The binder covers a helical surface on a hemerythrin-like domain-containing protein from Pseudomonadota, where glycines and nonpolar side chains lie among acidic residues and arginines.

Target sequence: MLSYDELHAQNDHITELTNTLRLLLTDRLLCDSHITAELFCRYVDAVKEHLEITDKKLYTQMLTSADQQVTTVANRFMGGSKEIKRIFNDFVKKWCNMKKQQLMVADYEEFARITDGMFDMVLDRIQDEVEHLYPMLRKVRGDDKYAA

Starting binder, a nanobody numbered sequentially along its chain: QVQLVESGGGLVQAGGSLRLSCAVSGRTSDDSVIGWFRQAPGKEREFVATISVRNDFALYADSVKGRFTISRDTAKNMVFLQMNSLKIEDTALYYCAVLPRRFGISFLDSEQYAYWGQGTQVTVSS

Here is the predicted structure of the unmutated complex.
Amino acid sequence: MLSYDELHAQNDHITELTNTLRLLLTDRLLCDSHITAELFCRYVDAVKEHLEITDKKLYTQMLTSADQQVTTVANRFMGGSKEIKRIFNDFVKKWCNMKKQQLMVADYEEFARITDGMFDMVLDRIQDEVEHLYPMLRKVRGDDKYAA
Amino acid sequence: QVQLVESGGGLVQAGGSLRLSCAVSGRTSDDSVIGWFRQAPGKEREFVATISVRNDFALYADSVKGRFTISRDTAKNMVFLQMNSLKIEDTALYYCAVLPRRFGISFLDSEQYAYWGQGTQVTVSS
């Protein structure tokens, strides 16, 4: 069973990568650096892994709940997970070589704009998980009496 | 409350171009998403394109990528859909819609959108 501490650790890791990458991507020379490309690949992997783990371990428990509020929230977050994965797969196809850990940035201004939007989308998702998903999970697990 | 009025629909030959407009009145927030959806007769309403108010981040359905462009004019509170290389299968009633707060969920799902326009008809002839 996936703990809230593990979920928060994943979220903190993704947030740290995001904040660091935003700084690196503000400079075209840093954007082209090998270190930035490696860090971006780690970001992609961390986001995909978080979504895969939550898809496999959280929603099944919630979807069997008799509480319609719980199942509604679970279905909404599953839908969002599917769309984020699709967006990341399309992005990787266009801009990345994950095997070589390289970014293929032919148009820097387009890349910067798209990645900025993706960063916001993921940070918004993380905030929504904390504010809306985890309370429903606590309810299903019986943890909400003393939750913090 | 948000009100939406679409315009720019009409009859166009395959391969042609058309530009749809959506006049948005009322309040939107930085968290809002504005989308274009379409519905052909006998089919379910489908996602076409969205644009985030905060940073103009745009997403497109696979069927329209490379042909359609969504954009905004913030001064006029307008959203546009530029449609190029039109195909017969693009024939549909096109709706503009607003999702007031992106709740970390699928914003490609029309059921999440709170405000809708009346639609504008696009008909593509051979």
């Amino acid at each position: 069973m996936l703990s809230y501490d593990e979920l928060h650790a994943q979220n903190d890791h993704i947030t740290e990568l995001t904040n660091t990458l935003r700084l690196l991507l503000t400079d075209r020379l840093l954007c082209d650096s090998h270190i930035t490309a490696e860090l971006f690949c780690r970001y992609v992997d961390a986001v995909k892994e978080h979504l895969e783990i939550t898809d496999k371990k959280l929603y099944t428990q919630m979807l069997t709940s008799a509480d319609q509020q719980v199942t509604t929230v679970a279905n909404r977050f599953m839908g969002g997970s599917k769309e984020i994965k699709r967006i990341f797969n399309d992005f990787v196809k266009k801009w990345c070589n994950m095997k070589k850990q390289q970014l293929m940035v032919a148009d820097y201004e387009e890349f910067a704009r798209i990645t900025d939007g993706m960063f916001d989308m993921v940070l918004d998702r993380i905030q929504d998980e904390v504010e809306h998903l985890y309370p429903m999970l606590r309810k299903v697990r019986g943890d909400d009496k003393y939750a913090a | 409350q948000v009100q939406l009025v679409e315009s720019g629909g009409g009859l166009v030959q395959a391969g042609g171009s058309l530009r749809l407009s959506c006049a948005v009145s009322g309040r939107t927030s930085d968290d809002s998403v504005i989308g274009w959806f379409r519905q052909a007769p006998g089919k379910e309403r489908e996602f076409v394109a969205t644009i985030s108010v905060r940073n103009d981040f745009a997403l497109y359905a696979d069927s329209v990528k490379g042909r359609f462009t969504i954009s905004r004019d913030t001064a006029k509170n307008m959203v546009f859909l530029q449609m190029n290389s039109l195909k017969i299968e693009d024939t549909a009633l096109y709706y503009c819609a607003v999702l007031p707060r992106r709740f970390g969920i699928s914003f490609l799902d029309s059921e999440q959108y709170a405000y809708w326009g009346q639609g504008t008809q696009v008909t593509v002839s051979s």

All structures and effects on binding described here are computed predictions, not measurements.

Initially, the binder's CDR3 loop runs across target Arg76, Phe77, Glu83, Met121 and Asp128, while CDR2 meets target Ile87 and the stretch from Ile114 to Asp124. Each variant is made from the template, meaning the best design so far, and compared with it.

The F103K, G104K, L108R form of the binder is predicted to grip the target far less tightly. In the template, Phe103 rests against target Phe77, Asp128 and His132, the Gly104 backbone hydrogen-bonds to target Asp128, and Leu108 meets target Glu83. The variant has no reliable pose, suggesting that nearby acids are not enough to accommodate these long, positive side chains.

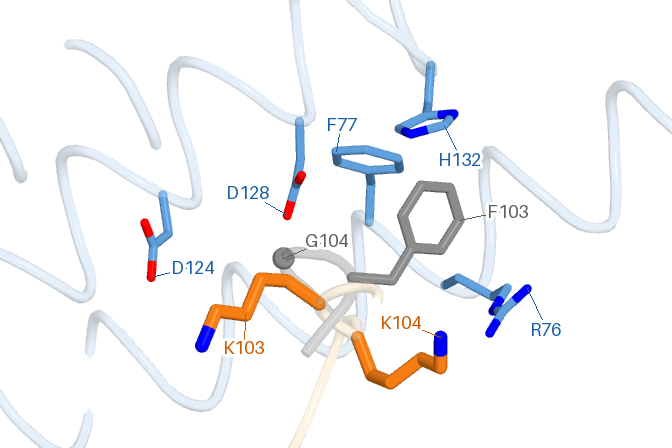
F103K and G104K, laid onto the earlier pose near target Phe77, Asp128 and His132, with old side chains gray, new ones orange and target residues blue. Each close-up shows one of several predicted models, with close polar atoms joined by dashes; the description keeps to bonds found in a majority of the models.

With F103Y and G104S introduced, predicted affinity holds about steady, so the template stays. Binder Tyr103 keeps only target His132, and binder Ser104 loses the backbone bond to target Asp128. The pose shifts, moving binder Arg54 from target Asp124 to Asp116 and Asp120, which may compensate.

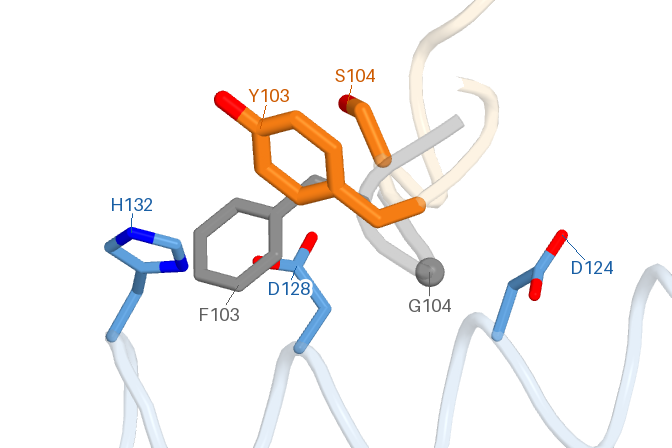
F103Y and G104S near target Asp128 and His132, with the old binder laid onto the new pose.

When introduced together, I105E and S106H have essentially no effect on modelled binding and are not kept. Binder Glu105 adds a salt bridge to the existing contact with target Arg76, and binder His106 stays on target Gly79 while hydrogen-bonding to Glu83. These bonds may only repay the cost of stripping water from polar groups.

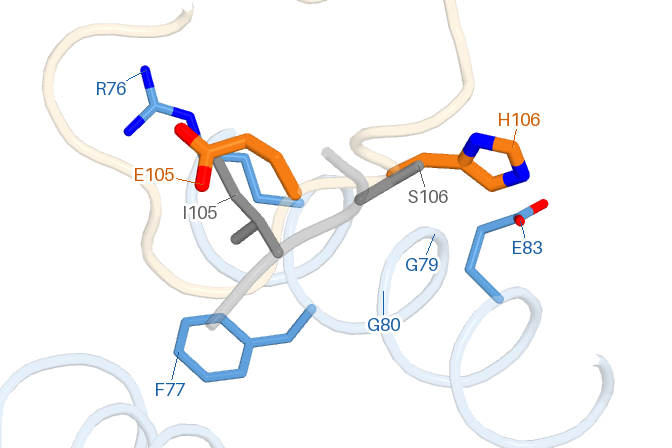
I105E and S106H beside target Arg76, Gly79 and Glu83.

R101L with R102W: predicted binding deteriorates sharply versus the template. Binder Arg101 and Arg102 form salt bridges with target Asp128 and Asp124, respectively. Neither replacement can pair with an acid, which may be why the variant cannot be placed with confidence.

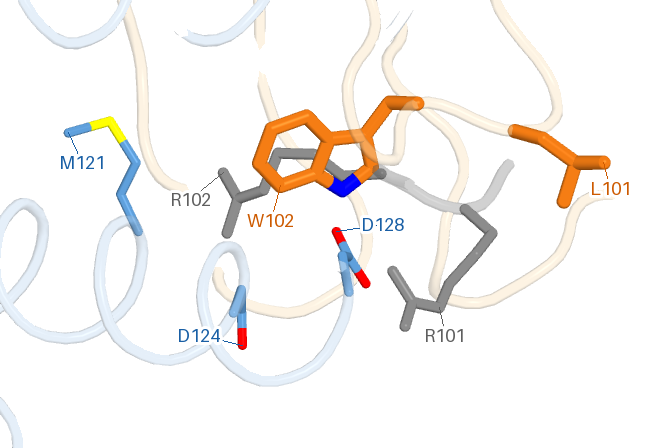
R101L and R102W near target Met121, Asp124 and Asp128.

Here is what R102H, G104K and L108H do to this binder: they lower its predicted affinity. They replace the arginine paired with target Asp124, the glycine bonded to target Asp128 and the leucine against target Glu83. The resulting pose is too uncertain to show which change matters.

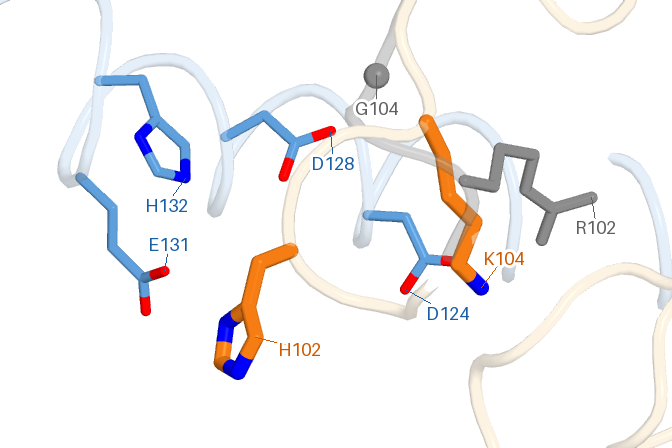
R102H and G104K near target Asp124, Asp128 and His132.

F103L and I105V strengthen predicted binding. Binder Leu103 lies against target Gln127 and Asp128, giving up Phe77 and His132, while binder position 105 leaves target Arg76 for Gly80, Ile84 and Met121. That nonpolar patch plausibly suits valine, although neither edit is tested alone. In the shifted pose, binder Arg54 trades target Asp124 for Asp116 and Asp120, and binder Ser106 leaves target Gly79. Both edits enter the template.

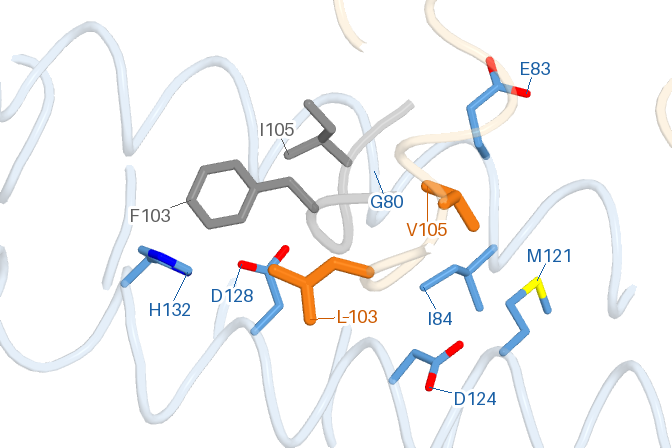
F103L and I105V among target Gly80, Ile84, Met121 and Asp128.

The S106M, F107L form is expected to hold the target less tightly. Binder Met106 reaches target Gly79 and Gly80, where serine has no steady contact, but binder Leu107 gives up the ring's packing on target Met121 and only grazes Glu83. Binder Leu103 and Val105 also lose target Asp128 and Gly80, respectively, suggesting a less well seated loop.

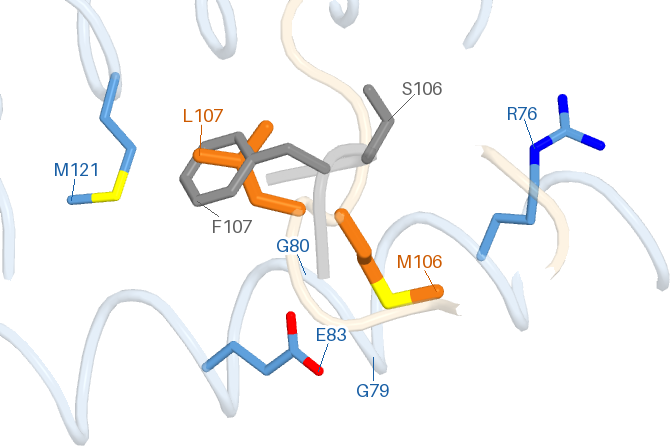
S106M and F107L near target Gly79, Gly80, Glu83 and Met121.

With D30S, S106M and F107L introduced, computed affinity falls steeply. The pose shifts, with binder Met106 on target Gly79 and binder Leu107 bonding through its backbone to target Glu83, away from Met121. Only D30S separates this from the preceding variant, yet that CDR1 position has no steady target contact before or after, so direct contacts do not explain the larger drop.

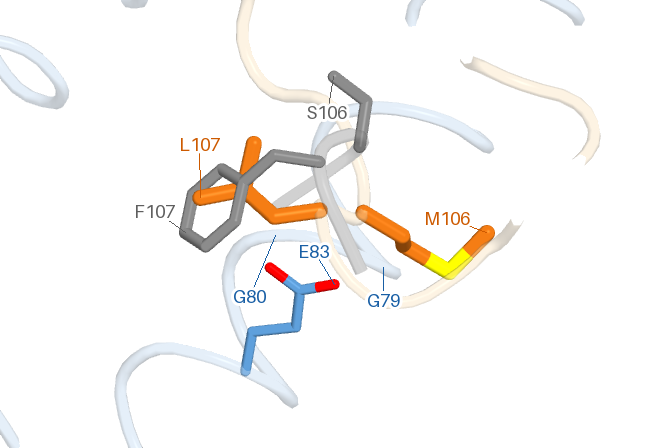
S106M and F107L near target Gly79 and Glu83, with the old binder laid onto the new pose.

When introduced into the template, R54K, S106M and F107L impair predicted binding. Binder position 54 switches from target Asp116 and Asp120 to Asp124, and binder Met106 meets target Arg76 and Gly79. Binder Leu107 again lacks the contact with target Met121, a recurring loss that may outweigh the gains.

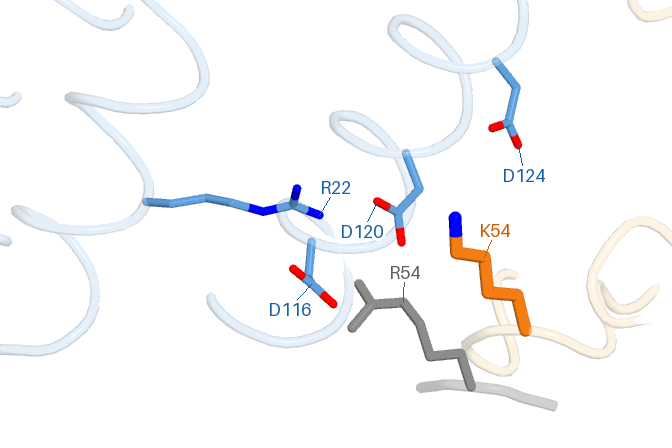
R54K among target Arg22, Asp116, Asp120 and Asp124.

S106M with Q112S: modelled binding deteriorates versus the template. Binder Met106 merely brushes target Arg76, and binder position 112 has no steady contact in either form. The contacts leave the decline unexplained, but here it occurs with binder Phe107 intact.

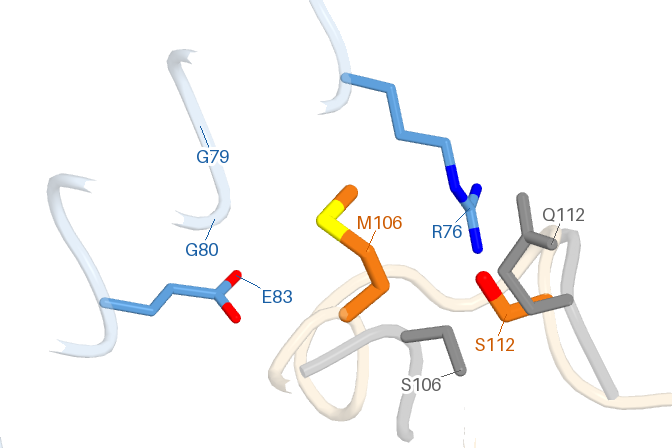
S106M and Q112S with target Arg76, Gly79, Gly80 and Glu83.

Here is what R54K, R102P and S106M do together: they raise predicted affinity. In a shifted pose, binder Lys54 pairs with target Asp124, leaving Asp116, Asp120 and the like charge of Arg22. Binder Pro102 gives up salt bridges to target Asp120 and Asp124, but binder Met106 spreads over target Arg76, Gly79 and Gly80. Binder Leu103 gains target Phe77 and His132, and the binder's Gly104 backbone bonds to target Arg125. Proline may shape the loop to favor this packing, though its contribution is not isolated. All three edits join the template.

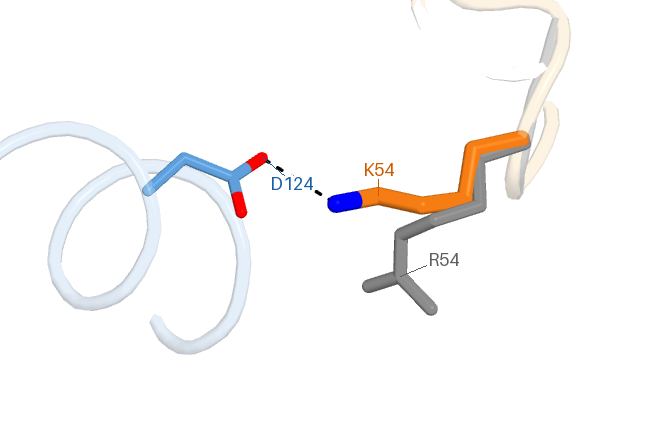
R54K beside target Asp124, with the old binder laid onto the new pose.

The L59W, L103H, L108G form is predicted to grip far less tightly. Binder Trp59 extends from target Ile87 to Glu83 and Arg86, but binder His103, hydrogen-bonded to target His132, loses Phe77 and Asp128. Binder Gly108 keeps only the backbone bond to target Glu83, and binder Val105 loses target Met121. Reduced nonpolar packing along CDR3 is a likely cause.

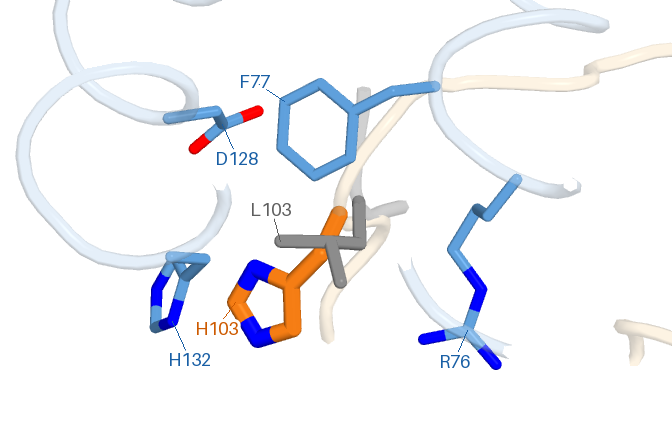
L103H near target Phe77, Asp128 and His132.

With F57S and M106E introduced, expected affinity drops sharply, and no dependable pose emerges. The template's Phe57 covers target Gly117 and Met118, and its Met106 covers target Arg76, Gly79 and Gly80. Glycines leave shallow, open patches on a helix, which probably suit large nonpolar groups better than serine or glutamate.

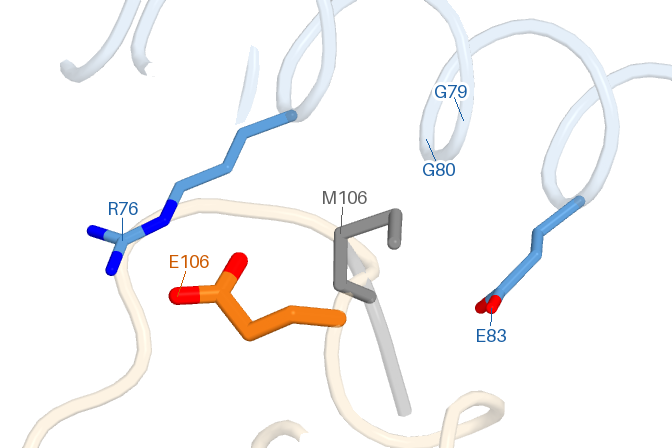
M106E, laid onto the earlier pose near target Arg76, Gly79 and Gly80.

When introduced into this binder, F57D and F107L severely impair computed binding and leave the pose unresolved. Aspartate replaces the ring on target Gly117 and Met118, bringing a possibly repulsive charge toward an acidic helix. Binder Phe107 bonds to target Glu83 through its backbone in this template, so its replacement might act through loop shape.

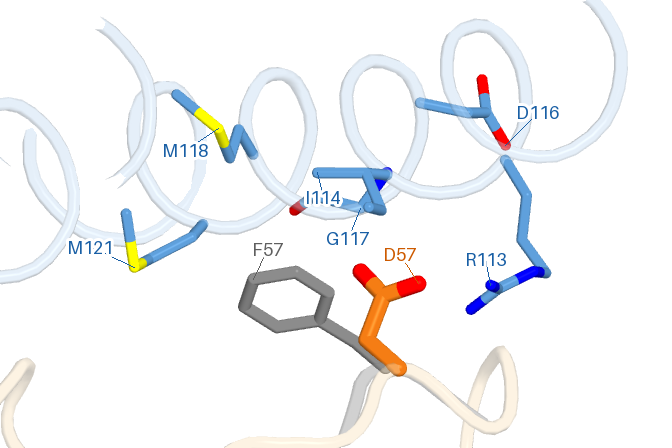
F57D, laid onto the earlier pose near target Asp116, Gly117 and Met118.

L59I with G104N: predicted binding deteriorates greatly, with no trustworthy placement. In the template, Leu59 touches target Ile87, and the Gly104 backbone bonds to target Arg125 and Asp128. A side chain at 104 may obstruct that close approach, though isoleucine's different branching could also contribute.

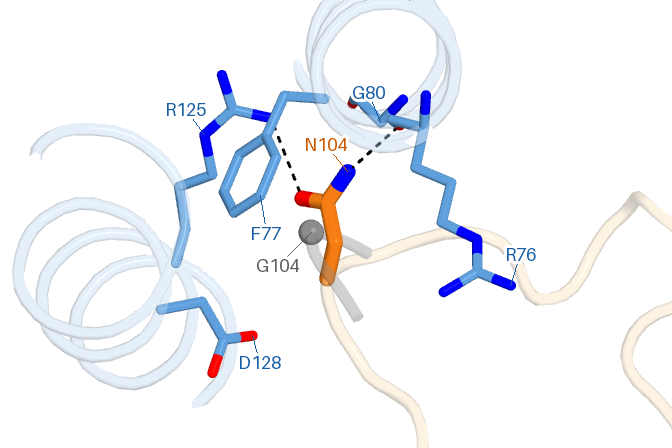
G104N near target Phe77, Arg125 and Asp128.

Here is what F107T and L108P do: they lower modelled affinity by a wide margin. Both binder positions make backbone hydrogen bonds to target Glu83 in the template. Proline lacks an amide hydrogen and restricts the backbone, so it could disrupt this arrangement, but the variant's pose is too uncertain to tell.

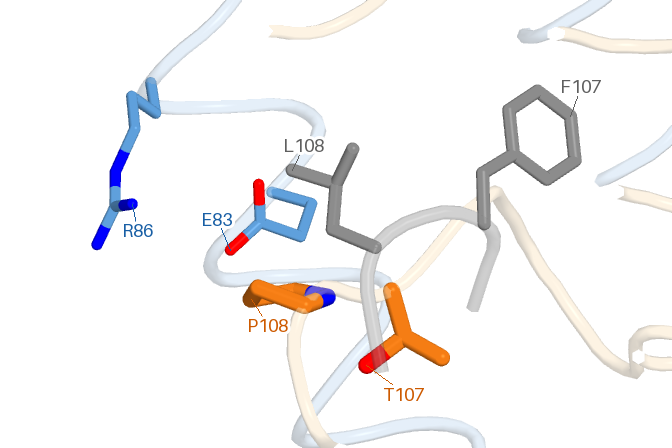
F107T and L108P beside target Glu83 and Arg86.

F57Y and L103S greatly weaken predicted binding. Binder Tyr57 retains target Gly117 and Met118 and adds Ile114, whereas binder Ser103 loses target Phe77 and His132 and scarcely reaches Asp128. Binder Met106 also slips off target Gly80. The contacts point toward the missing leucine, without clearing the tyrosine.

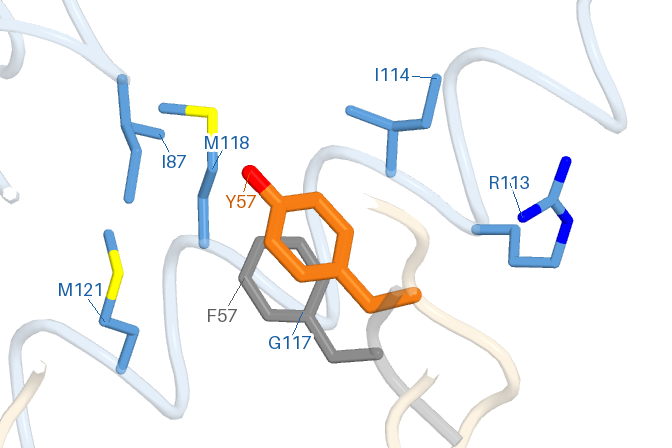
F57Y near target Ile114, Gly117 and Met118.

The P100L, L108F form is predicted to grip the target more tightly. Binder Phe108 keeps the packing and backbone bond at target Glu83 and extends over Arg86 and Ile87, while binder Phe107 regains target Met121. The broader ring plausibly helps. Binder position 100 has no steady contact either way, but removing its proline could let the loop adjust. Both edits are kept.

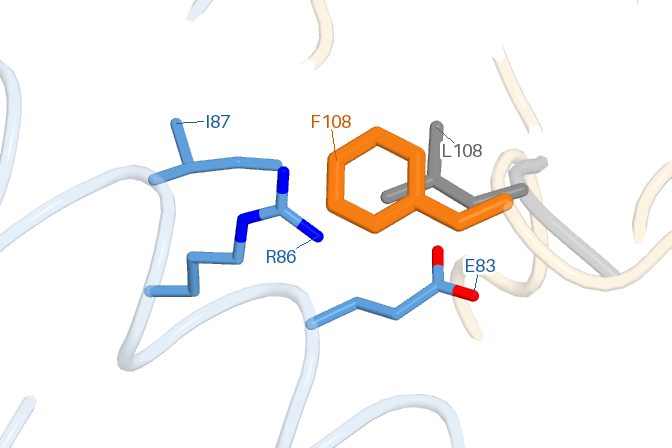
L108F beside target Glu83, Arg86 and Ile87.

This variant is the best design overall, with predicted binding far better than at the start. It carries R54K, P100L, R102P, F103L, I105V, S106M and L108F.

Final sequence: QVQLVESGGGLVQAGGSLRLSCAVSGRTSDDSVIGWFRQAPGKEREFVATISVKNDFALYADSVKGRFTISRDTAKNMVFLQMNSLKIEDTALYYCAVLLRPLGVMFFDSEQYAYWGQGTQVTVSS

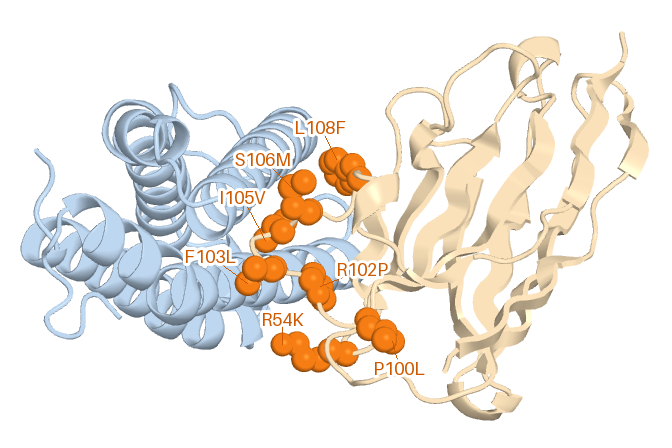
The whole final complex, with the target pale blue, the binder pale orange and side chains that differ from the start as orange spheres.

On this target, the predictions favor a nonpolar CDR3 held by backbone hydrogen bonds. The preferred binder residues are Leu103 against target Phe77 and His132, compact Val105 on target Ile84 and Met121, Phe107 on target Met121, and Phe108 across target Glu83, Arg86 and Ile87. Binder Met106 suits target Gly79 and Gly80, but appears in improved designs only alongside both Lys54 and Pro102. Glycine is favored at binder position 104, bonding to target Arg125 and Asp128, as is a backbone at 107 and 108 free to bond to target Glu83.

Outside CDR3, the favored design keeps an aromatic ring at 57 over target Gly117 and Met118, and leucine at 59 on target Ile87. Its Lys54, Asn55 and framework Lys65 supply polar partners for target Asp124, Asp120 and Asp90, respectively. Because the edits come in combinations, the cautions are tentative: the predictions disfavor small polar residues at binder position 57, lysine, histidine or serine at 103, lysine or asparagine at 104, loss of the ring at 107, and glycine, proline or basic residues at 108.